# Side-chain changes in a minibinder against ribosomal protein S8

The surface covered by the binder, on ribosomal protein S8 from Taphrinomycotina, ran from an exposed helix across neighboring strands and loops. It combined a hydrophobic center with a charged rim.

Target sequence: MPSVHYLCSHLQNASRAYLAQTSVPATKLNLDICLGLYAHGLLGSVRRGSYWGPDTVYTPVTCDNISTRRIWVDLKYQMMVPVLKKMRAVSKPGRRQWMSAVHLARLTRQSVHFIPPLELGECLFIRTQKGVMEVREAIGLHLGGELLCRVS

Starting 66-residue minibinder: DAERRRAFEAVMESGISLPPVPDDPRRRRLLVEALERVGRELARGPPPPEEVRREKQAELERIAAQ

Computed backbone of the complex, before any changes:
């Protein structure tokens, strides 16, 4: 299951619906991206929980309960406008898009491999050998990686 | 950045809520740095006692507040 596509669609739809909070499946990739969004100010909070809501008592994720575990996020709005306006997956399940640090640096200015340049204020999250990070951080560390999603 | 994720996870696993991220970039950076510090500290030891948890929660909330 391409969880990045689901994550992007779900968060964008929830923001357009002006929900205060929503949840996604508790996968490692989803958590990594949500924490990245949080660090960049695109989400208000990130918490673990169940289908019914965020945890009030710490409950670890196990093989027995993983299918019921969720990541709950608070959505942000400024002047009645969603902070998280657009979120799109870049990689498709059968077609991963990998770029070197040099290509990522070029992507901030021009199209690379049919991927449009980054817009002003747009974040691009990538999976690198050192983990999931925003593209500008990866460029500074001279890391390439798999493109995951664009967020504006 | 992998270490940032692990630190944030350690904070969450200790029962400490991640405070709302401030809009100001300087305060956001300070909060992220504080979360990383606290998370690394919590990841090294046993689950913190309630008193320590409340103290860390209050510290993080103060940093996040405007």
């Amino acid at each position: 299951m391409p969880s990045v596509h689901y994550l992007c669609s779900h968060l964008q739809n929830a923001s357009r619906a002006y929900l205060a909070q929503t949840s996604v499946p508790a996968t490692k990739l989803n958590l990594d991206i949500c924490l990245g969004l949080y660090a960049h100010g695109l989400l208000g909070s990130v918490r673990r929980g169940s289908y019914w809501g965020p945890d009030t008592v710490y409950t670890p994720v196990t093989c027995d309960n993983i299918s019921t575990r969720r990541i709950w996020v608070d959505l942000k709005y400024q002047m009645m406008v969603p902070v998280l306006k657009k979120m799109r997956a870049v990689s498709k399940p059968g077609r991963r898009q990998w770029m070197s640090a040099v290509h990522l640096a070029r992507l901030t200015r021009q199209s690379v491999h049919f991927i449009p340049p980054l817009e002003l204020g747009e974040c691009l999250f990538i999976r690198t050998q050192k983990g999931v990070m925003e593209v500008r951080e990866a460029i500074g560390l001279h890391l390439g990686g798999e493109l995951l999603c664009r967020v504006s | 950045d992998a270490e940032r994720r692990r630190a944030f996870e350690a904070v969450m696993e200790s029962g400490i809520s991640l405070p709302p991220v401030p809009d100001d970039p300087r305060r956001r950076r300070l909060l992220v740095e504080a979360l990383e510090r606290v998370g690394r500290e919590l990841a090294r030891g046993p689950p913190p006692p309630e008193e320590v948890r409340r103290e860390k929660q209050a510290e993080l909330e103060r940093i996040a507040a405007q």

The binder's first helix lay against Leu31 and Leu35 of the target, while the following loop and second helix gathered around target Tyr38. Each variant was made from, and compared with, the best design up to that point, called the template. All structures and outcomes were computed, and none was confirmed by experiment.

## L35R

Leu35, in the binder's second helix, packed against target Tyr38. Changing it to arginine was predicted to impair binding severely. No reliable pose emerged, possibly because a charged side chain was costly to bury against the aromatic ring.

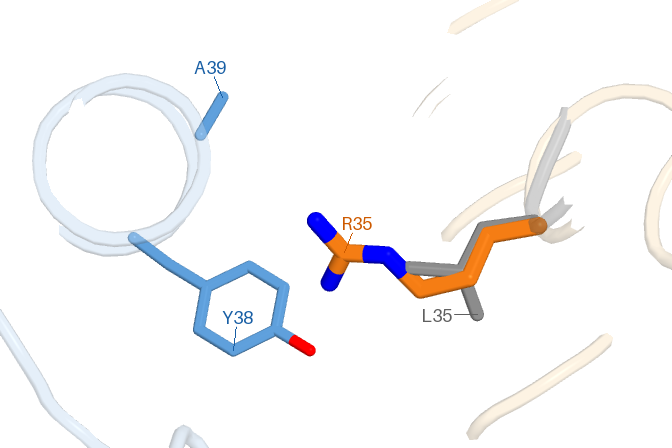
L35R laid onto the template's pose near target Tyr38 and Ala39, with the old side chain gray, the new one orange and target residues blue. The close-ups each come from a single predicted structure, whose polar contacts are dashed; the text counts only contacts that most of the models share.

## E9M and L31H

Binder Glu9, in the first helix, rested on target Leu31, and binder Leu31, in the second, grazed target Tyr38. The variant performed about as well as the template in silico and was not retained. Met9 reached target Leu31 and Leu35, and His31 hydrogen-bonded to Tyr38, but lost backbone bonds elsewhere may have offset these gains.

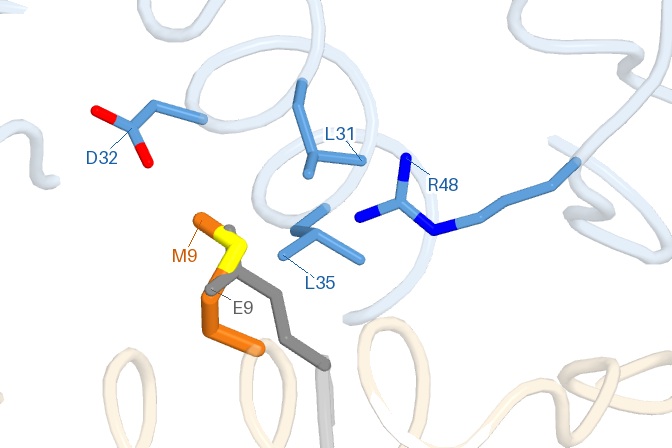
E9M with target Leu31, Asp32, Leu35 and Arg48.

## A2T, R5K and L18D

Binder Ala2 touched target Lys130, and Arg5 formed a salt bridge with target Asp32. Leu18, in the binder's loop, packed on target Tyr38 and hydrogen-bonded through its backbone to Ser45. The combination was expected to reduce affinity sharply. The model could not place the binder reliably; a carboxylate at the hydrophobic Leu18 site was one plausible cause.

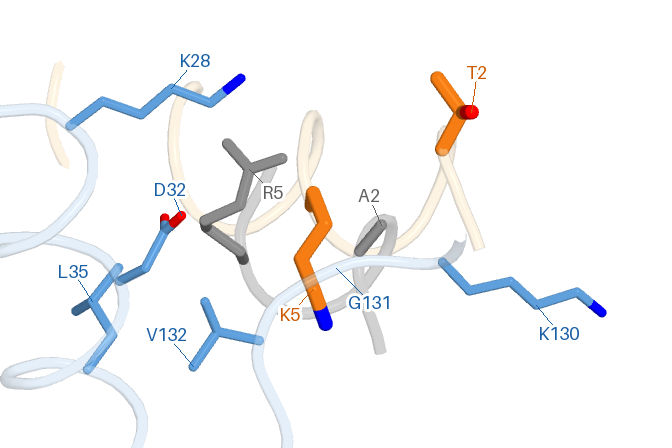
R5K and A2T laid onto the template's pose near target Lys28, Asp32 and Lys130.

## P20G, R28M and L35N

Binder Pro20 brushed target Gly44, while Arg28 and Leu35 packed on target His40 and Tyr38, respectively. This variant underperformed in silico. Its pose was uncertain, and a looser loop or polar asparagine against Tyr38 could each have contributed.

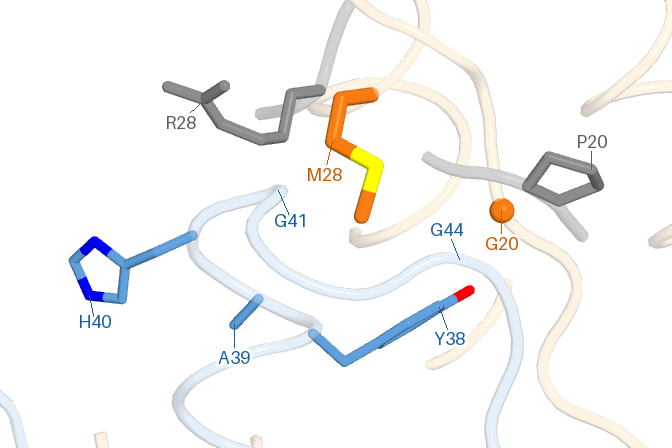
R28M and P20G with target Tyr38, Ala39, His40, Gly41 and Gly44.

## P20S

Binder Pro20, with its marginal contact to target Gly44, became serine. Predicted binding was essentially unchanged, and the template was kept. Ser20 touched Gly44 just as lightly, suggesting that the proline ring was dispensable.

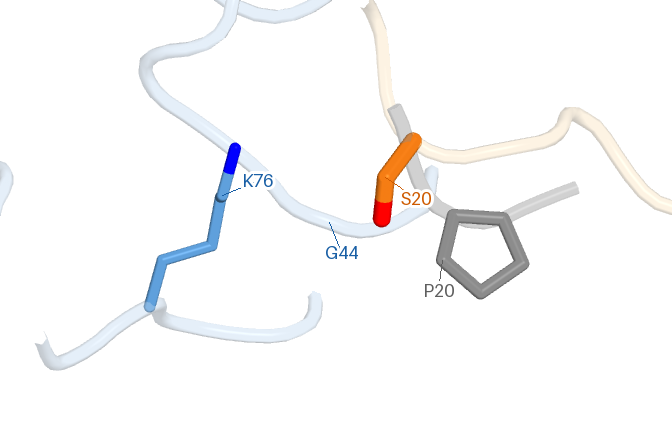
P20S with target Gly44 and Lys76.

## E13L and L18I

Binder Glu13 formed a salt bridge with target Arg48 and a hydrogen bond with Tyr58, while Leu18 lay on target Tyr38. The pair of changes was predicted to destabilize the complex greatly. No dependable pose resulted. Isoleucine is hydrophobic but branches closer to the backbone than leucine, so its shape may have been at fault, although E13L could not be excluded.

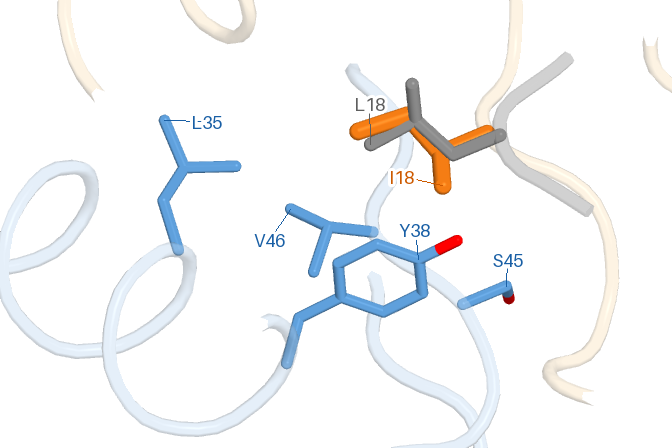
L18I with target Leu35, Tyr38, Ser45 and Val46.

## F8M and S17E

Phe8, in the binder's first helix, packed on target Leu35, whereas Ser17 in the loop had no stable partner. The variant was predicted to bind better and became the template. Met8 reached both Leu35 and Tyr38 of the target, while Glu17 made no lasting contact. Flexible methionine may have fitted this patch better than a rigid ring, but the changes were not separated.

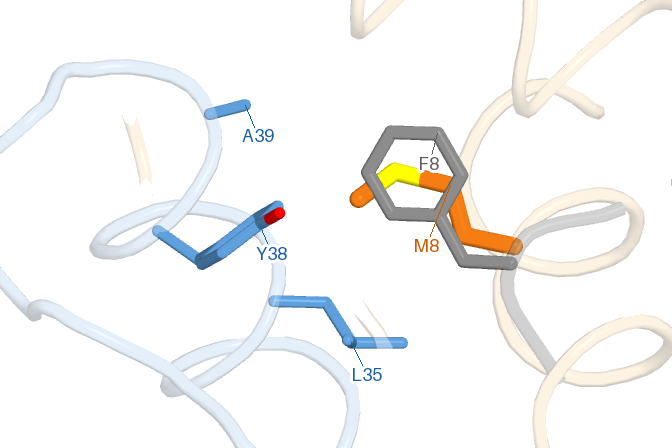
F8M with target Leu35, Tyr38 and Ala39.

## E13F

Binder Glu13 paired with target Arg48 and bonded through its backbone to Tyr58. Phenylalanine left the expected affinity about the same and was not adopted. Phe13 kept the backbone bond and packed on target Leu31 and Arg48, so nonpolar contact apparently compensated for the lost salt bridge.

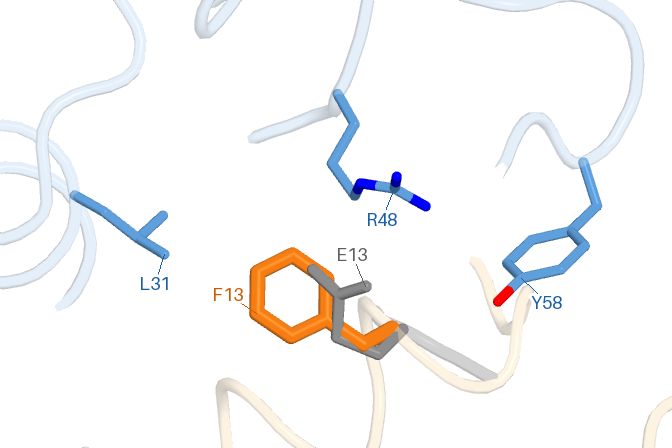
E13F with target Leu31, Arg48 and Tyr58.

## L31F

Binder Leu31 made only glancing contact with target Tyr38. With phenylalanine there, the design was predicted to bind worse. The ring came no more firmly onto Tyr38, and the small shifts elsewhere did not explain the decline.

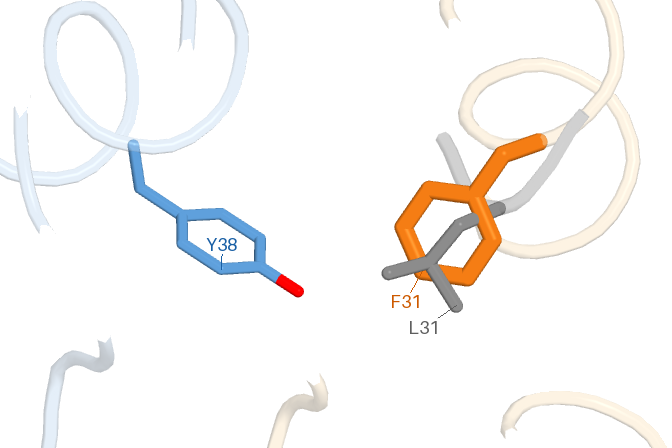
L31F with target Tyr38.

## E17Q, L18Q and V32T

Binder Glu17 lacked a steady partner, Leu18 packed on target Tyr38, and Val32 met target Ala39. In silico, the variant underperformed by a wide margin. Its placement was unresolved, perhaps because two hydrophobic contact residues had become polar.

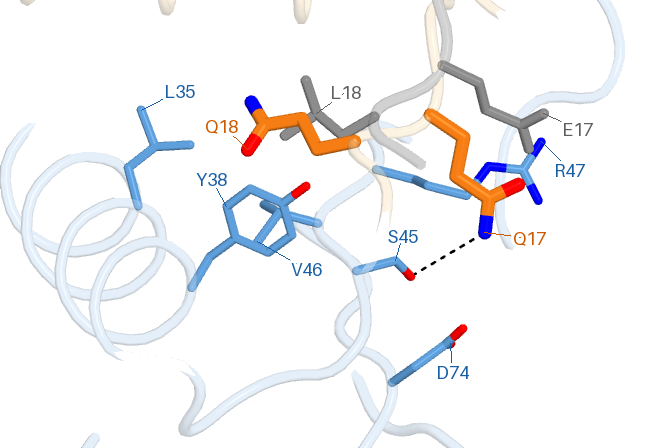
L18Q and E17Q with target Tyr38, Ser45, Val46 and Arg47.

## L18I, R28H and L31I

In the binder, Leu18 lay on target Tyr38, Leu31 skimmed the same ring, and Arg28 packed on target His40 and Gly41. These changes were predicted to impair binding heavily. Again no credible pose appeared. The recurrence of L18I strengthened the suspicion that leucine's shape mattered, without proving it.

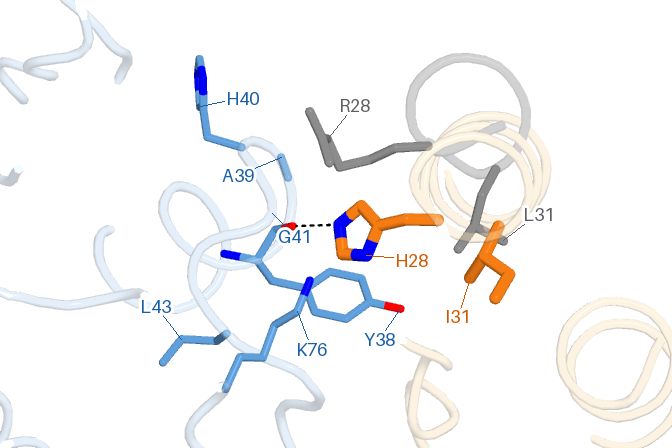
R28H and L31I with target Tyr38, Ala39, His40 and Gly41.

## D1E, A2H and V21G

Binder Asp1 scarcely reached the target, Ala2 touched target Lys130, and Val21 packed among target Tyr38, Gly41, Gly44 and Lys76. The changes were expected to reduce affinity. Glu1 only grazed Lys130, His2 had no steady contact, and Gly21 retained just a backbone bond to Gly44. Loss of the valine's packing seemed the likeliest cause.

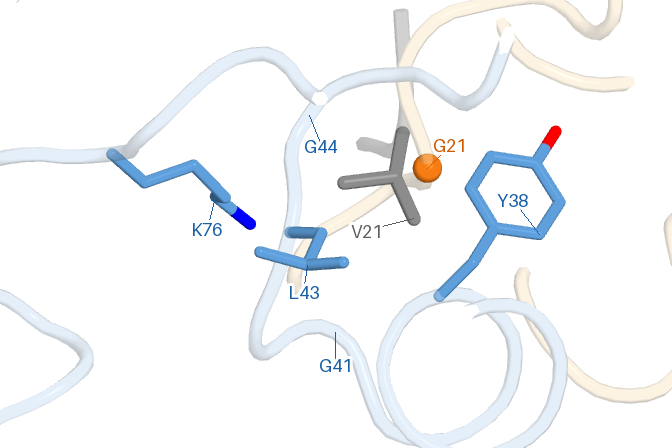
V21G with target Tyr38, Gly41, Gly44 and Lys76.

## R4E, L35F and V38I

Binder Arg4 formed a salt bridge with target Glu137, binder Leu35 packed on target Tyr38, and binder Val38 had no steady target contact. This variant far outperformed the template in silico and replaced it. Phe35 packed on Tyr38, while neither Glu4 nor Ile38 engaged the target. Binder Arg5 gained a hydrogen bond to the backbone of target Val132, and Glu17 one to Ser45. Aromatic packing was a plausible source of the gain, though no change was isolated.

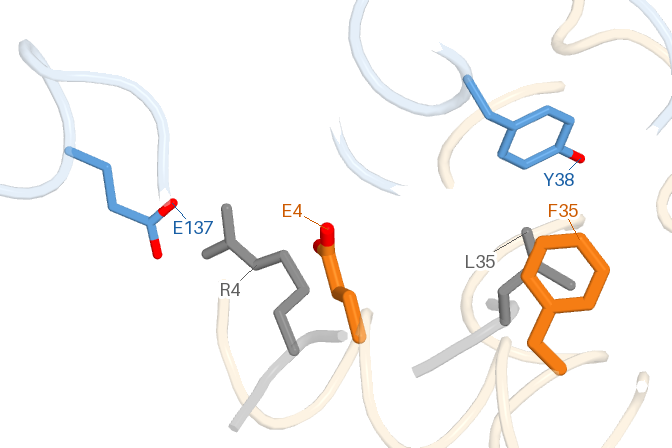
L35F and R4E with target Tyr38 and Glu137.

## A2L, R5M and L18E

Binder Ala2 lay loosely by target Lys130 and Glu137, and Arg5 bonded to the backbone of target Val132. Leu18 packed on target Tyr38 and Val46, sharing a backbone hydrogen bond with the latter. The variant was predicted to bind much worse. No trustworthy pose was found; losing either the arginine's bond or the leucine's packing could have been responsible.

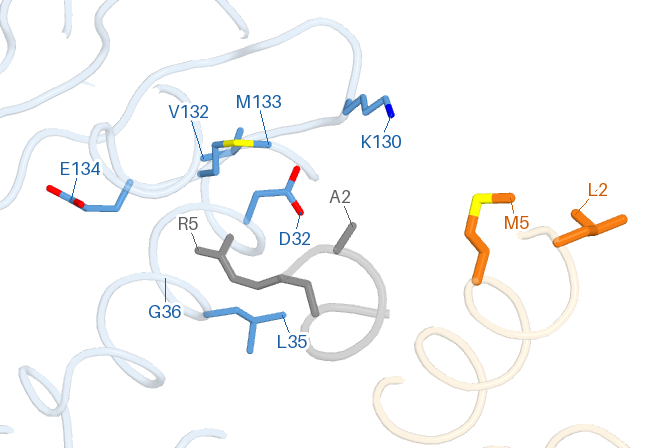
R5M and A2L laid onto the template's pose near target Asp32, Lys130, Val132 and Met133.

## M12F

Met12, in the binder's first helix, nestled against target Leu31, Val46 and Arg47. Phenylalanine was predicted to destabilize the complex substantially. Phe12 kept those partners and added Arg48, but binder Met8 left target Leu35 and binder Glu9 left target Leu31. The bulky ring probably displaced the helix.

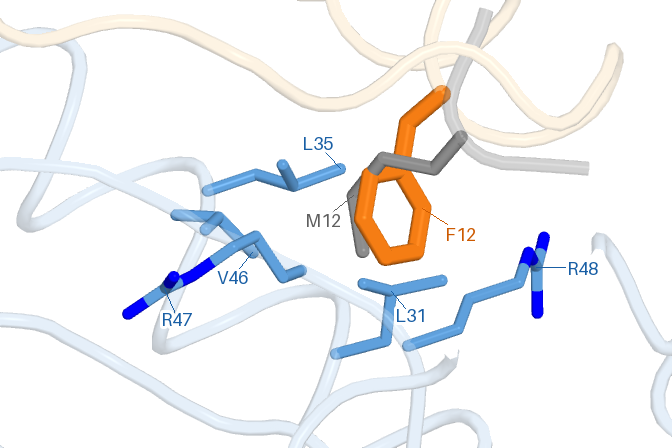
M12F with target Leu31, Val46, Arg47 and Arg48.

## R5M and M12W

Binder Arg5 bonded to the backbone of target Val132, and Met12 occupied the site formed by target Leu31, Val46 and Arg47. A large reduction in affinity was expected for this pair. Met5 instead packed on target Leu35, Gly36 and Ala39, while Trp12 extended to Arg48. Met8 and Glu9 lost the same contacts as with Phe12, again suggesting crowding, although R5M may have contributed.

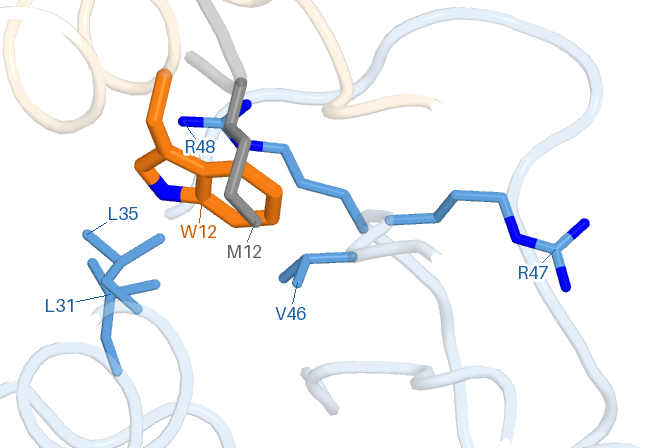
M12W with target Leu31, Val46, Arg47 and Arg48.

## L31F alongside Phe35

Binder Leu31, still only skimming target Tyr38, was changed to phenylalanine in the newer template. The result underperformed severely in silico. It lacked a reliable pose; the ring may have crowded binder Phe35, one helical turn away, although this could not explain the earlier decline.

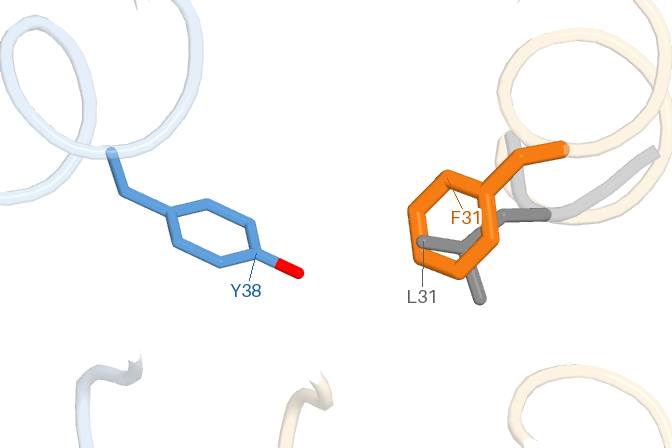
L31F with target Tyr38.

## E9R

Binder Glu9 packed on target Leu31 and formed a salt bridge with Lys28, but also lay near the like-charged Asp32. Reversing its charge was expected to enhance affinity, and this variant became the template. Arg9 paired with Asp32 and packed on both Leu31 and Leu35 of the target. A long aliphatic stem with a positive tip apparently outweighed the new repulsion from Lys28.

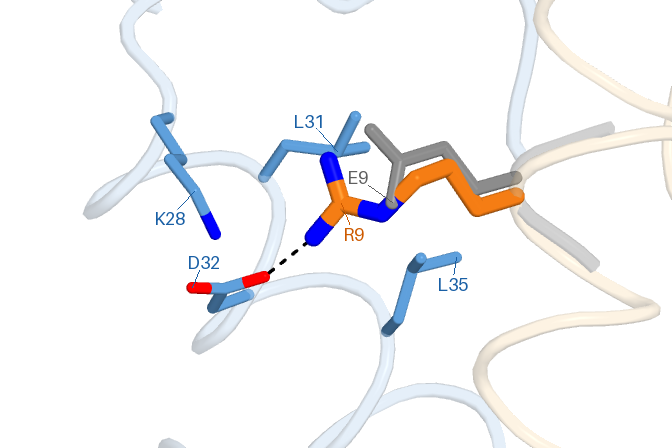
E9R with target Lys28, Leu31, Asp32 and Leu35.

## M12R, E13K and E50D

Binder Met12 packed on target Leu31, Val46, Arg47 and Arg48, and Glu13 touched target Leu31. Glu50, in the third helix, rested on target Val57 and bonded to the backbone of Tyr58. Together the changes were predicted to impair binding drastically. The pose was indeterminate. Positive charges beside the target's arginines were a likely liability, and the shorter Asp50 may have fallen short of Tyr58.

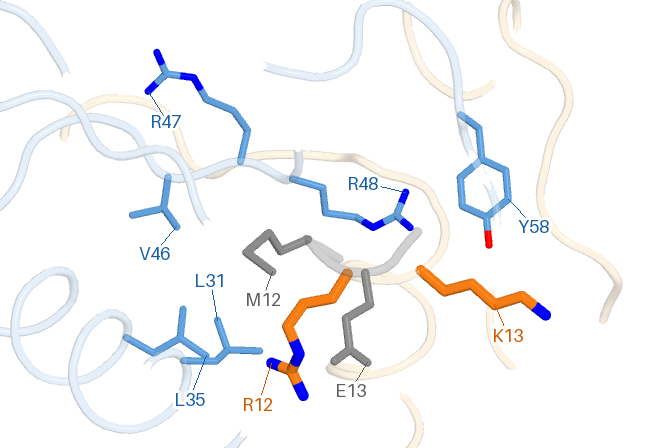
M12R and E13K laid onto the template's pose near target Leu31, Val46, Arg47 and Arg48.

## The resulting design

The best design carried R4E, F8M, E9R, S17E, L35F and V38I. It far outperformed the starting design in silico, and its interface was modelled with confidence.

Final sequence: DAEERRAMRAVMESGIELPPVPDDPRRRRLLVEAFERIGRELARGPPPPEEVRREKQAELERIAAQ

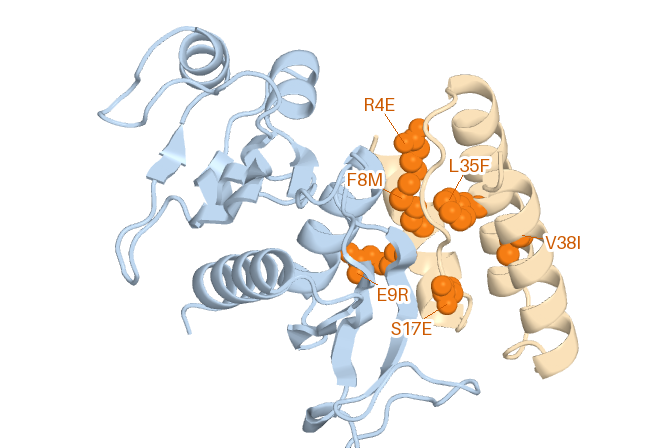
The final complex, with the target pale blue, the binder pale orange and side chains differing from the start as orange spheres.

## What the predictions favored

The predictions favored hydrophobic packing around target Tyr38, supplied by binder Met8, Leu18, Val21 and Phe35. Leucine appeared especially important at binder position 18, since every variant replacing it fared far worse, although always alongside other changes. At position 12, flexible methionine suited the site between target Leu31 and Val46 better than an aromatic ring.

At the rim, the predictions favored arginine at binder position 9, crossing target Leu31 and Leu35 to reach Asp32. The best design also used Arg5 against target Val132 and Glu137, Glu17 against Ser45, and Glu50 against the backbone of Tyr58, though none was tested alone. Binder positions 13 and 20 tolerated phenylalanine and serine, respectively.

The predictions argued against rings at binder position 12, phenylalanine at 31 and arginine at 35. Less certainly, they disfavored polar residues at 18 or 35, glycine at 21, and positive charges facing target Arg47 and Arg48.